The target is a four-helix bundle protein from Flavobacteriaceae.

Target sequence: MTSAELEYRLIDFAVGCIKLTKTVVKSFAAEHMSGQLIRSSTSSALNYSESIGASSYRDYINKMQICLKELRESKTNLIIQSKSDFYEDNKATEYLIEEANELVKIFSKSIATSKQNNKKI

Starting binder sequence: NPYEPAPDATIEEIEAIFRRLLADSGLSERAQELQRLAFEASAELGDPRRFAADFADDYRRRHLGQ

Folding the sequences together gives this model.
């Protein structure tokens, strides 16, 4: 998977989260969690996009680590929403949880591989 | 801080600051469009100020210092 394809996948994930929040129940908890989800999901895509143009290994790893942190935050938020009856149908939420889980795995592995390669040099 | 809104800033003033920061961000057009969609969604939820403030804080941390 190319860096461009992964960037698109993160953007699609963030758009999916934004679309999900348009159907959330009107309550303080739902609106608060939805606002946090919008921020974390879009921040993950932003930080990955910036990592593509990173000026150094340290800048690259820092952006990648922030992206991973935001993906983990997004995954946890979606799981909480799924368990809290924010939606009449959890189908979209469950799909996004699975995508977040896959993205966390991709970034965890990519960061570990990059750190191992940097040590060999 | 040129990207920090006044405490009593209107939503229009906050949006203007956000759009200026976004234009200065160095993000691709696709990434900028995503952030605009996120701001609009946050506004529909009733508090675009929190989204804009978090974005501005992230910019400062990334570009102006740790």
């Amino acid at each position: 998977m190319t860096s461009a394809e992964l960037e698109y996948r993160l953007i699609d994930f963030a758009v999916g989260c934004i679309k999900l929040t348009k159907t959330v129940v009107k309550s303080f908890a739902a609106e608060h969690m939805s606002g946090q989800l919008i921020r974390s999901s879009t921040s993950s895509a932003l930080n990955y996009s910036e990592s593509i143009g990173a000026s150094s290994y340290r800048d690259y790893i820092n952006k990648m680590q922030i992206c991973l942190k935001e993906l983990r935050e997004s995954k946890t938020n979606l799981i909480i929403q799924s368990k809290s009856d924010f939606y009449e149908d959890n189908k979209a939420t469950e799909y996004l949880i699975e995508e977040a889980n896959e993205l966390v795995k991709i970034f965890s592995k990519s960061i570990a591989t990059s750190k191992q390669n940097n040590k060999k040099i | 801080n040129p990207y920090e809104p006044a405490p009593d800033a209107t939503i229009e003033e906050i949006e203007a600051i956000f759009r200026r920061l976004l234009a200065d961000s160095g993000l691709s057009e696709r990434a900028q469009e995503l952030q605009r969609l996120a701001f609009e969604a946050s506004a529909e939820l009733g508090d675009p100020r929190r989204f804009a403030a978090d974005f501005a804080d992230d910019y400062r941390r990334r570009h102006l210092g740790q």

All structures here are computed rather than measured, so every effect on binding is a prediction.

## Mutant 1: position 63

The binder receives valine in place of His63, a third-helix residue that only grazes the target's Glu50. Predicted affinity is essentially unchanged. Valine makes no steady contact, and histidine apparently had little to contribute here. The starting design remains the parent, the best design so far and the basis for the next edit.

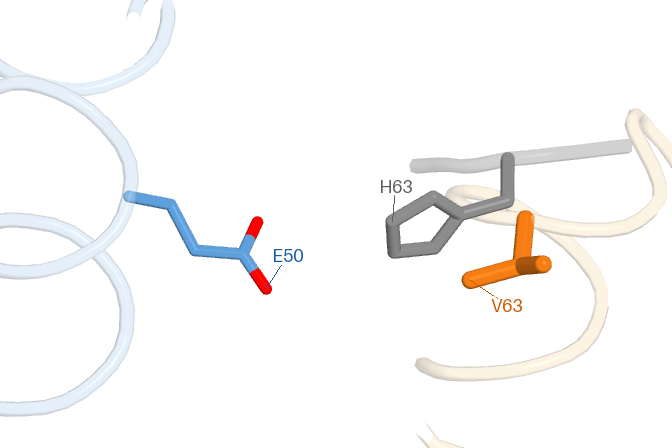
Valine in place of His63 near the target's Glu50, with the old side chain gray, the new one orange and the target blue. Throughout, dashed lines are the polar contacts of just the one model drawn; a bond that most other predictions lack is treated as absent in the text.

## Mutant 2: positions 38, 45 and 55

This mutant has valine in place of Ala38, aspartate in place of Leu45 and leucine in place of Phe55. Ala38, in the second helix, rests against the target's Thr42; Leu45, in a loop, meets Glu31 and Ser34; and Phe55, in the third helix, lies on Leu46.

Predicted affinity falls, and the parent is retained. The binder has no reliable modeled placement. Aspartate may be repelled by the target's Glu31, but the three effects cannot be separated.

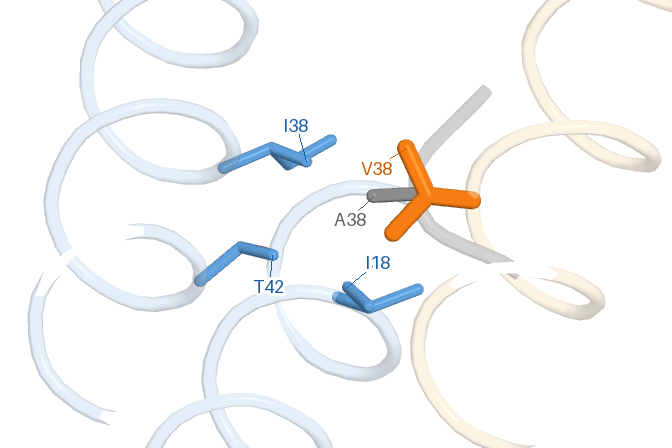
Valine in place of Ala38, with the target's Ile18, Ile38 and Thr42.

## Mutant 3: position 55

The edit is valine in place of Phe55, whose ring lies against the target's Leu46. Predicted affinity rises, and this mutant becomes the parent. Valine makes no lasting contact with the target, so the contacts do not explain the gain. Perhaps the phenylalanine ring sat awkwardly between the two proteins.

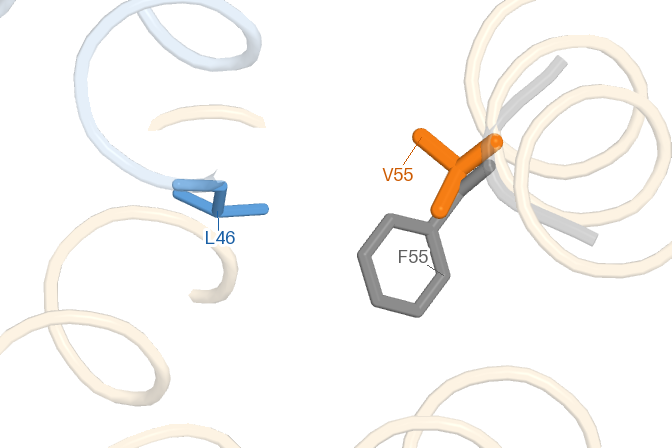
Valine in place of Phe55, beside the target's Leu46.

## Mutant 4: positions 27, 35 and 38

Three side chains grow: arginine in place of Leu27, tryptophan in place of Gln35 and glutamine in place of Ala38. Loop residue Leu27 and second-helix Gln35 both lean on the target's Leu46, while Ala38 brushes Ile18, Ile38 and Thr42.

The result is a steep fall in predicted affinity, and the edits are discarded. No convincing complex emerges. Added bulk and charge around a nonpolar patch could be responsible, though no single edit can be blamed.

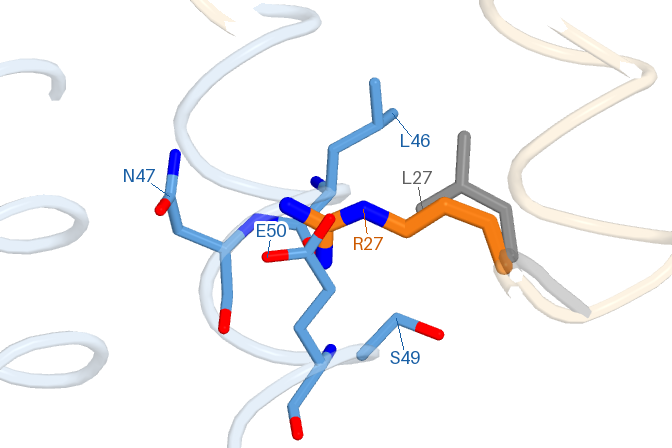
Arginine in place of Leu27, overlaid on the parent's pose, with the target's Leu46, Asn47, Ser49 and Glu50.

## Mutant 5: positions 34 and 62

Here the binder carries tyrosine in place of Leu34 and threonine in place of Arg62. From the second helix, Leu34 fits against the target's Ala14 and Thr42; from the third, Arg62 forms a salt bridge with Glu50.

Predicted affinity falls sharply, so the parent stands. The mutant's position on the target is uncertain. Tyrosine may be too large for the leucine site, and threonine cannot form a salt bridge; either could matter.

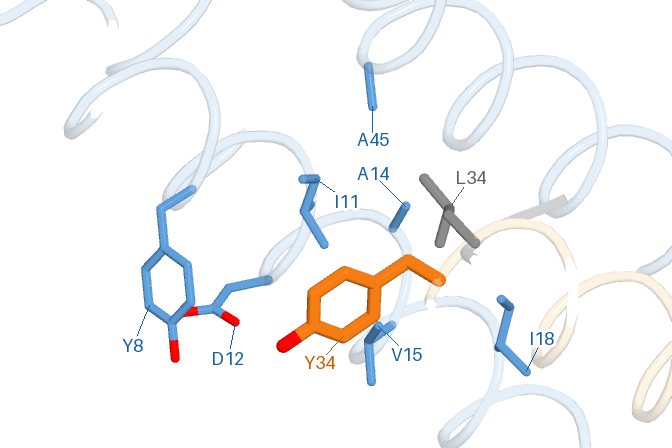
Tyrosine in place of Leu34, among target residues including Ile11, Ala14, Val15 and Ile18.

## Mutant 6: position 51

The third helix takes arginine in place of Phe51, which lies against the target's Arg39. Predicted affinity falls, and the edit is not kept. The model finds no dependable arrangement for the pair. A ring can rest along an arginine side chain, whereas a second positive charge may be repelled in this setting.

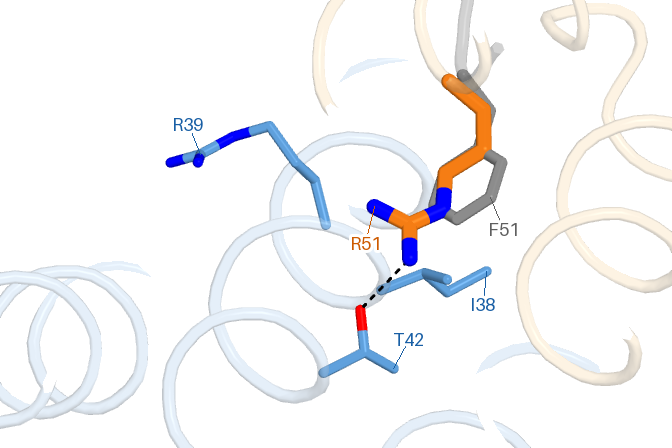
Arginine in place of Phe51, with the target's Ile38, Arg39 and Thr42.

## Mutant 7: positions 34, 41 and 63

The edits are glutamate in place of Leu34, leucine in place of Ala41 and tyrosine in place of His63. Leu34 contacts the target's Ala14 and Thr42. Second-helix Ala41 lightly touches Ile18 and Ile38, and His63 just reaches Glu50.

A large fall in predicted affinity leaves the parent in place, and the new contacts cannot be read with confidence. Burying glutamate on a largely nonpolar surface is a plausible cost, although the two enlarged side chains may also interfere.

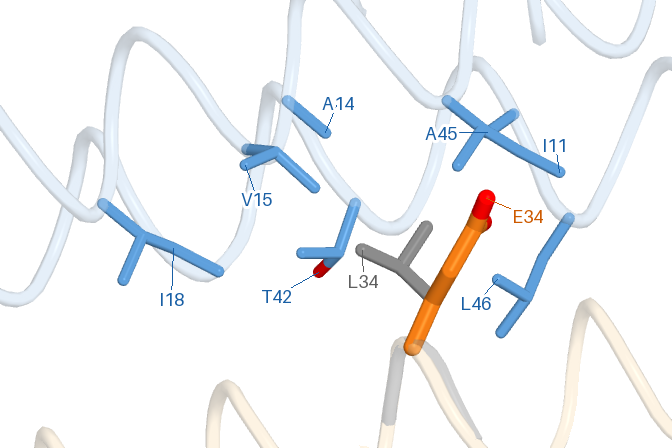
Glutamate in place of Leu34, overlaid on the parent's pose, with target residues including Ile11, Ala14 and Thr42.

## Mutant 8: position 51

This mutant has aspartate in place of Phe51, the ring next to the target's Arg39. Predicted affinity falls steeply, with no trustworthy pose, and the parent is kept. Opposite charge alone evidently does not secure a useful pairing with Arg39. Since arginine also lowers predicted affinity here, this parent probably relies on the ring's nonpolar bulk.

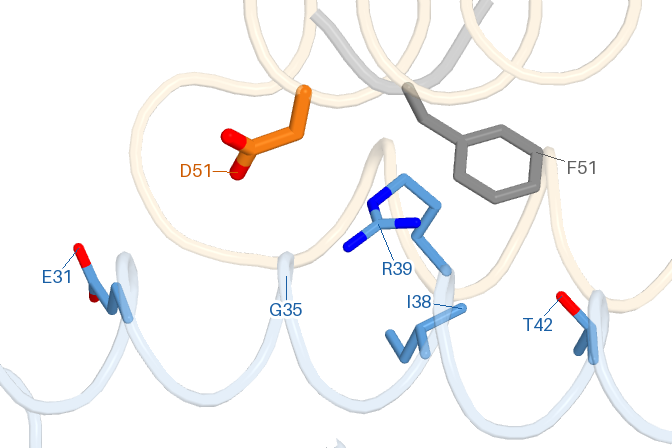
Aspartate in place of Phe51, overlaid on the parent's pose, with target residues including Glu31, Ile38 and Arg39.

## Mutant 9: positions 30, 34 and 37

The second helix receives alanine in place of Arg30, phenylalanine in place of Leu34 and isoleucine in place of Leu37. Arg30 hydrogen-bonds to the target's Tyr8 and lies along both Tyr8 and Ile11. Leu34 meets Ala14 and Thr42, and Leu37 skims Ile18.

Predicted affinity falls far below that of the parent, which stays. The binding geometry is unresolved. Tyrosine, glutamate and phenylalanine at position 34 all accompany large losses, suggesting a site sized for leucine, but none is tested alone.

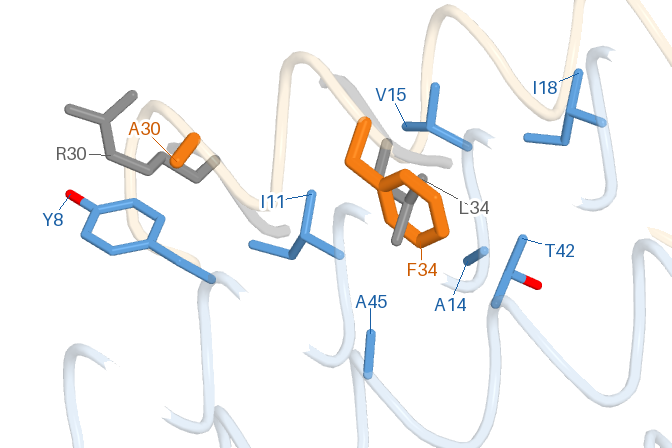
Phenylalanine in place of Leu34 and alanine in place of Arg30, with target residues including Tyr8, Ile11, Ala14 and Thr42.

## Mutant 10: positions 45 and 63

This mutant combines phenylalanine in place of Leu45 with asparagine in place of His63. Leu45 sits against the target's Glu31 and Ser34, while His63 is at the edge of contact with Glu50.

Predicted affinity falls markedly, no clear pose is found, and neither edit is kept. Because position 63 tolerates valine in mutant 1, suspicion rests more on the ring, which may crowd the loop, though the comparison is indirect.

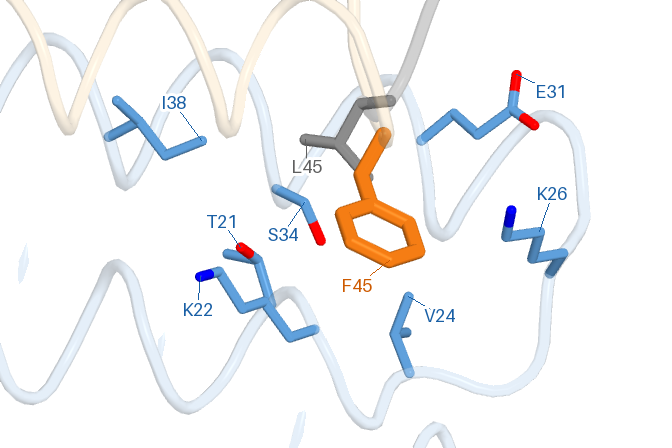
Phenylalanine in place of Leu45, with target residues including Lys22, Glu31, Ser34 and Ile38.

## Mutant 11: position 31

The edit is leucine in place of Ala31, a second-helix residue that scarcely reaches the target's Leu46. Predicted affinity rises sharply, making this mutant the parent. The new leucine settles against the target's Ile11. It probably fills space that alanine leaves empty, shielding nonpolar surface on both proteins from water.

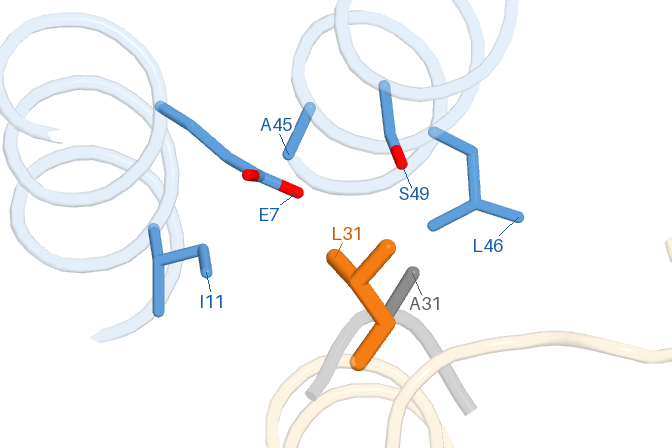
Leucine in place of Ala31, with the target's Glu7, Ile11, Ala45, Leu46 and Ser49.

## Mutant 12: positions 30, 35 and 62

The binder takes proline in place of Arg30, valine in place of Gln35 and lysine in place of Arg62. Arg30 lies along the target's Tyr8 and Ile11, Gln35 touches Leu46, and Arg62 rests against Glu50 in a salt bridge.

Predicted affinity falls a long way, and the parent is unchanged. Yet proline still meets Tyr8, valine meets Leu46 and lysine keeps the salt bridge. The binder's Leu34 takes up the contact with Ile11 that position 30 loses, while its Phe51 leaves the target's Ile38. These modest shifts do not explain so large a loss. Valine's poor suitability for helices may contribute.

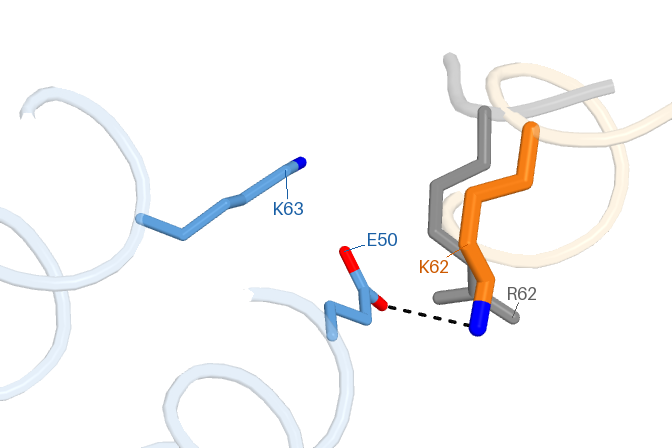
Lysine in place of Arg62, with the target's Glu50 and Lys63.

## Mutant 13: positions 30, 35 and 55

This mutant has proline in place of Arg30, leucine in place of Gln35 and tyrosine in place of Val55. Arg30 contacts the target's Tyr8 and Ile11, Gln35 contacts Leu46, and Val55 has no steady partner.

Predicted affinity rises, and all three edits pass into the new parent. Proline retains Tyr8, and leucine offers Leu46 a nonpolar neighbor. Tyrosine lies against the target's Ile38 and Arg39 and hydrogen-bonds to Thr42, a bond neither phenylalanine nor valine side chains can make.

Other contacts shift too. The backbone of the binder's Gly46 hydrogen-bonds to the target's Glu31, and Phe51 trades Ile38 for Glu31 and His32. The binder's Asp54 and Arg62 no longer rest on Arg39 and Glu50, respectively. Tyrosine is an attractive explanation for the gain, but the credit belongs to the combination.

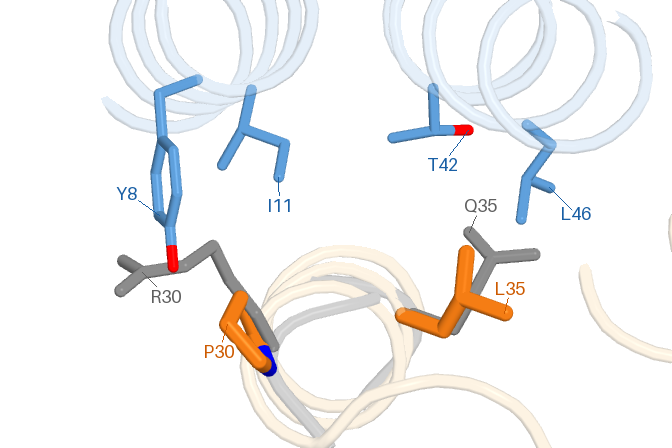
Proline in place of Arg30 and leucine in place of Gln35, with the target's Tyr8, Ile11, Thr42 and Leu46.

## Mutant 14: position 37

The second helix carries glutamate in place of Leu37, which grazes the target's Val15 and Ile18. Predicted affinity holds about level, and the parent is retained. Glutamate makes the same faint contacts, suggesting a position exposed enough to accept a charge. The salt bridge from the binder's Glu44 to the target's Lys22 disappears without evident net cost.

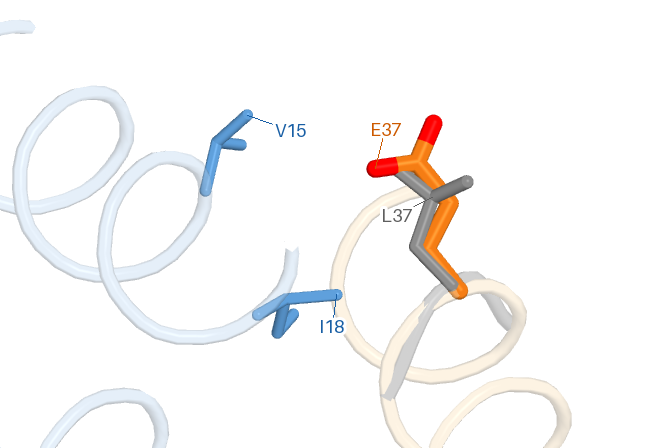
Glutamate in place of Leu37, with the target's Val15 and Ile18.

## Mutant 15: position 51

The edit is arginine in place of Phe51, whose ring now sits against the target's Glu31 and His32. Predicted affinity falls sharply, so the parent stays. Arginine makes only glancing contact with Glu31. The binder's Leu31 gains the target's Ala45, but Tyr55 loses Ile38 and Glu44 loses its bridge to Lys22. With the surrounding residues as they are, arginine seems unable to replace the ring's packing.

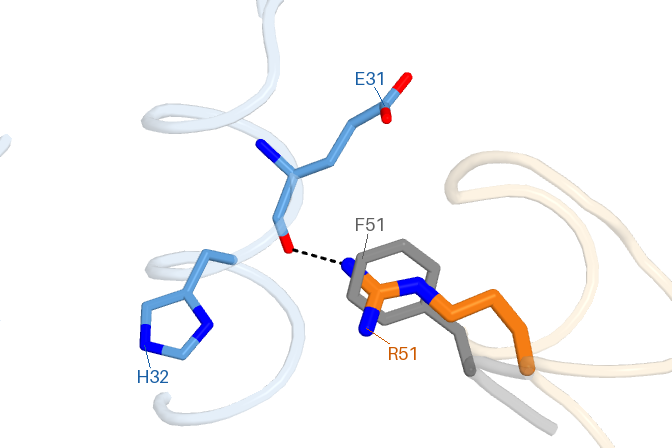
Arginine in place of Phe51, with the target's Glu31 and His32.

## Mutant 16: positions 31, 44 and 62

Three rings enter: phenylalanine in place of Leu31, tyrosine in place of Glu44 and tyrosine in place of Arg62. Leu31 contacts the target's Ile11, and second-helix Glu44 pairs with Lys22. Arg62 forms a salt bridge with Glu70 but also lies near the positive Arg39 and Lys69.

There is a large fall in predicted affinity, and the edits are dropped. Phe31 reaches the target's Glu7, Ile11, Ala45, Leu46 and Ser49. Tyr44 rests on Lys22 and makes a backbone hydrogen bond with Lys26, while Tyr62 only brushes Ile66. However, both salt bridges are gone, as are the Gly46 bond to Glu31 and the contacts of Phe51 with Glu31 and His32. Extra contact in one region may pry another away.

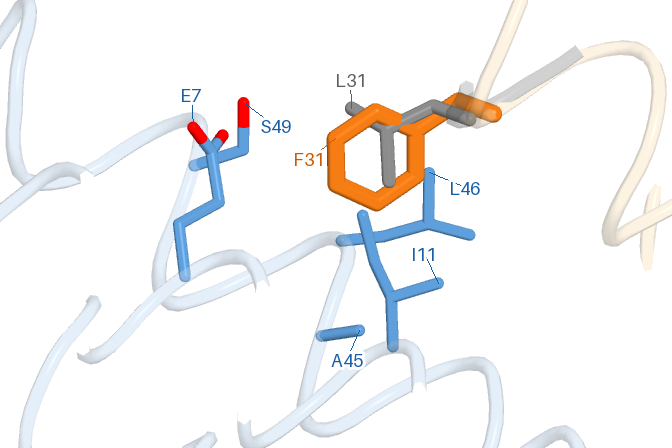
Phenylalanine in place of Leu31, with the target's Glu7, Ile11, Ala45, Leu46 and Ser49.

## Mutant 17: positions 51 and 59

The third helix takes arginine in place of Phe51 and valine in place of Tyr59. Phe51 touches the target's Glu31 and His32, and Tyr59 lies on Leu46.

Predicted affinity rises, and this mutant becomes the parent. Arginine now rests against Glu31, valine has no steady target contact, and the binder's Arg62 loses its bridge to Glu70. The only difference from mutant 15 is Val59, so that edit turns a large loss into a gain when Arg51 is present. Removing the ring may let the helix settle differently, although the contacts do not establish this. Valine's effect without Arg51 is untested.

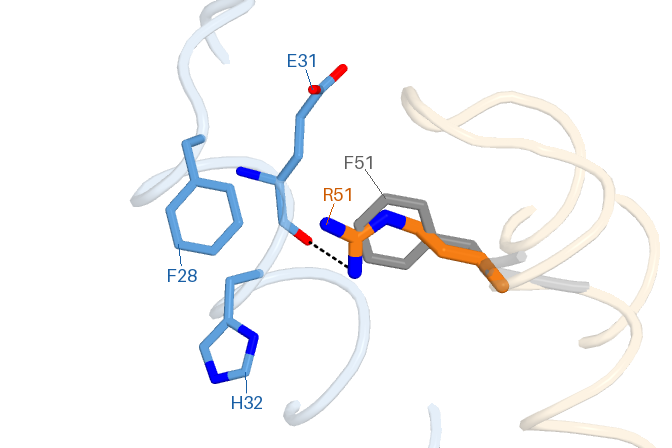
Arginine in place of Phe51, with the target's Phe28, Glu31 and His32.

## Mutant 18: positions 55 and 62

This mutant has valine in place of Tyr55 and tyrosine in place of Arg62. Tyr55 lies against the target's Ile38 and Arg39 and hydrogen-bonds to Thr42, while Arg62 sits close to the like-charged Arg39.

Predicted affinity falls steeply, and the parent is kept. Valine makes no steady contact, and Tyr62 merely skims the target's Arg39, Ser43, Glu50 and Glu70. The binder's Arg51 also leaves Glu31, and His63 loses a hydrogen bond to Ser43. Losing Tyr55 probably outweighs any relief of charge repulsion, but Tyr62, also present in mutant 16, may itself be costly.

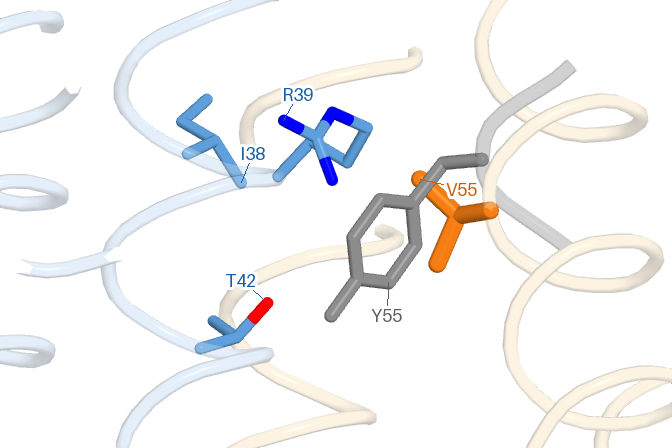
Valine in place of Tyr55, with the target's Ile38, Arg39 and Thr42.

## What the predictions favor

The best design is mutant 17, with predicted affinity far above that of the starting binder and a confidently modeled interface. It carries Pro30, Leu31, Leu35, Arg51, Tyr55 and Val59.

Final binder sequence: NPYEPAPDATIEEIEAIFRRLLADSGLSEPLQELLRLAFEASAELGDPRRRAADYADDVRRRHLGQ

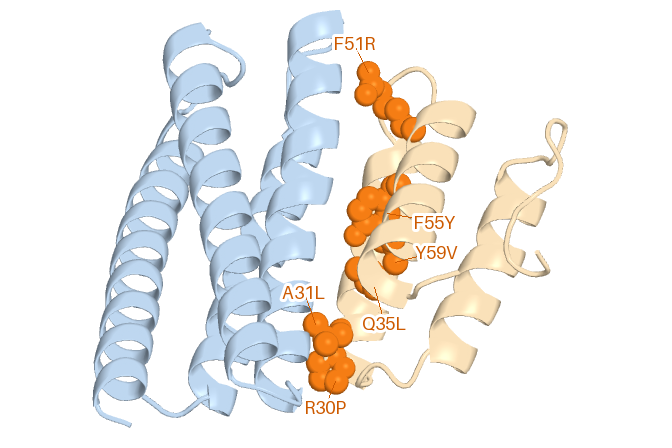
The final complex, with the target pale blue, the binder pale orange and the side chains that differ from the start as orange spheres.

The predictions favor a row of leucines against the target's nonpolar surface: binder Leu31 on Ile11, Leu34 on Ala14 and Thr42, and Leu27 and Leu35 on Leu46, with Pro30 beside Tyr8. Leu31 has the clearest individual support. At position 55, they favor a ring bearing a hydroxyl, able to cover the target's Ile38 and Arg39 while bonding to Thr42.

Around this core, the binder's Leu45 meets Ser34, the Gly46 backbone and Arg51 engage Glu31, and Asp58 rests on Arg39. His63 now hydrogen-bonds to the target's Ser43 and Glu50, so its early tolerance of valine may no longer hold. The bridge from Glu44 to the target's Lys22 appears less important, and position 37 accepts a charge.

The predictions discourage charge at position 51 unless its surroundings suit it: arginine there is favored only with Val59. They also caution against rings at binder positions 31, 34 and 45, acidic residues at 34 and 45, enlarging Ala38 and replacing Arg62, although all of those edits are tested only in combination with others.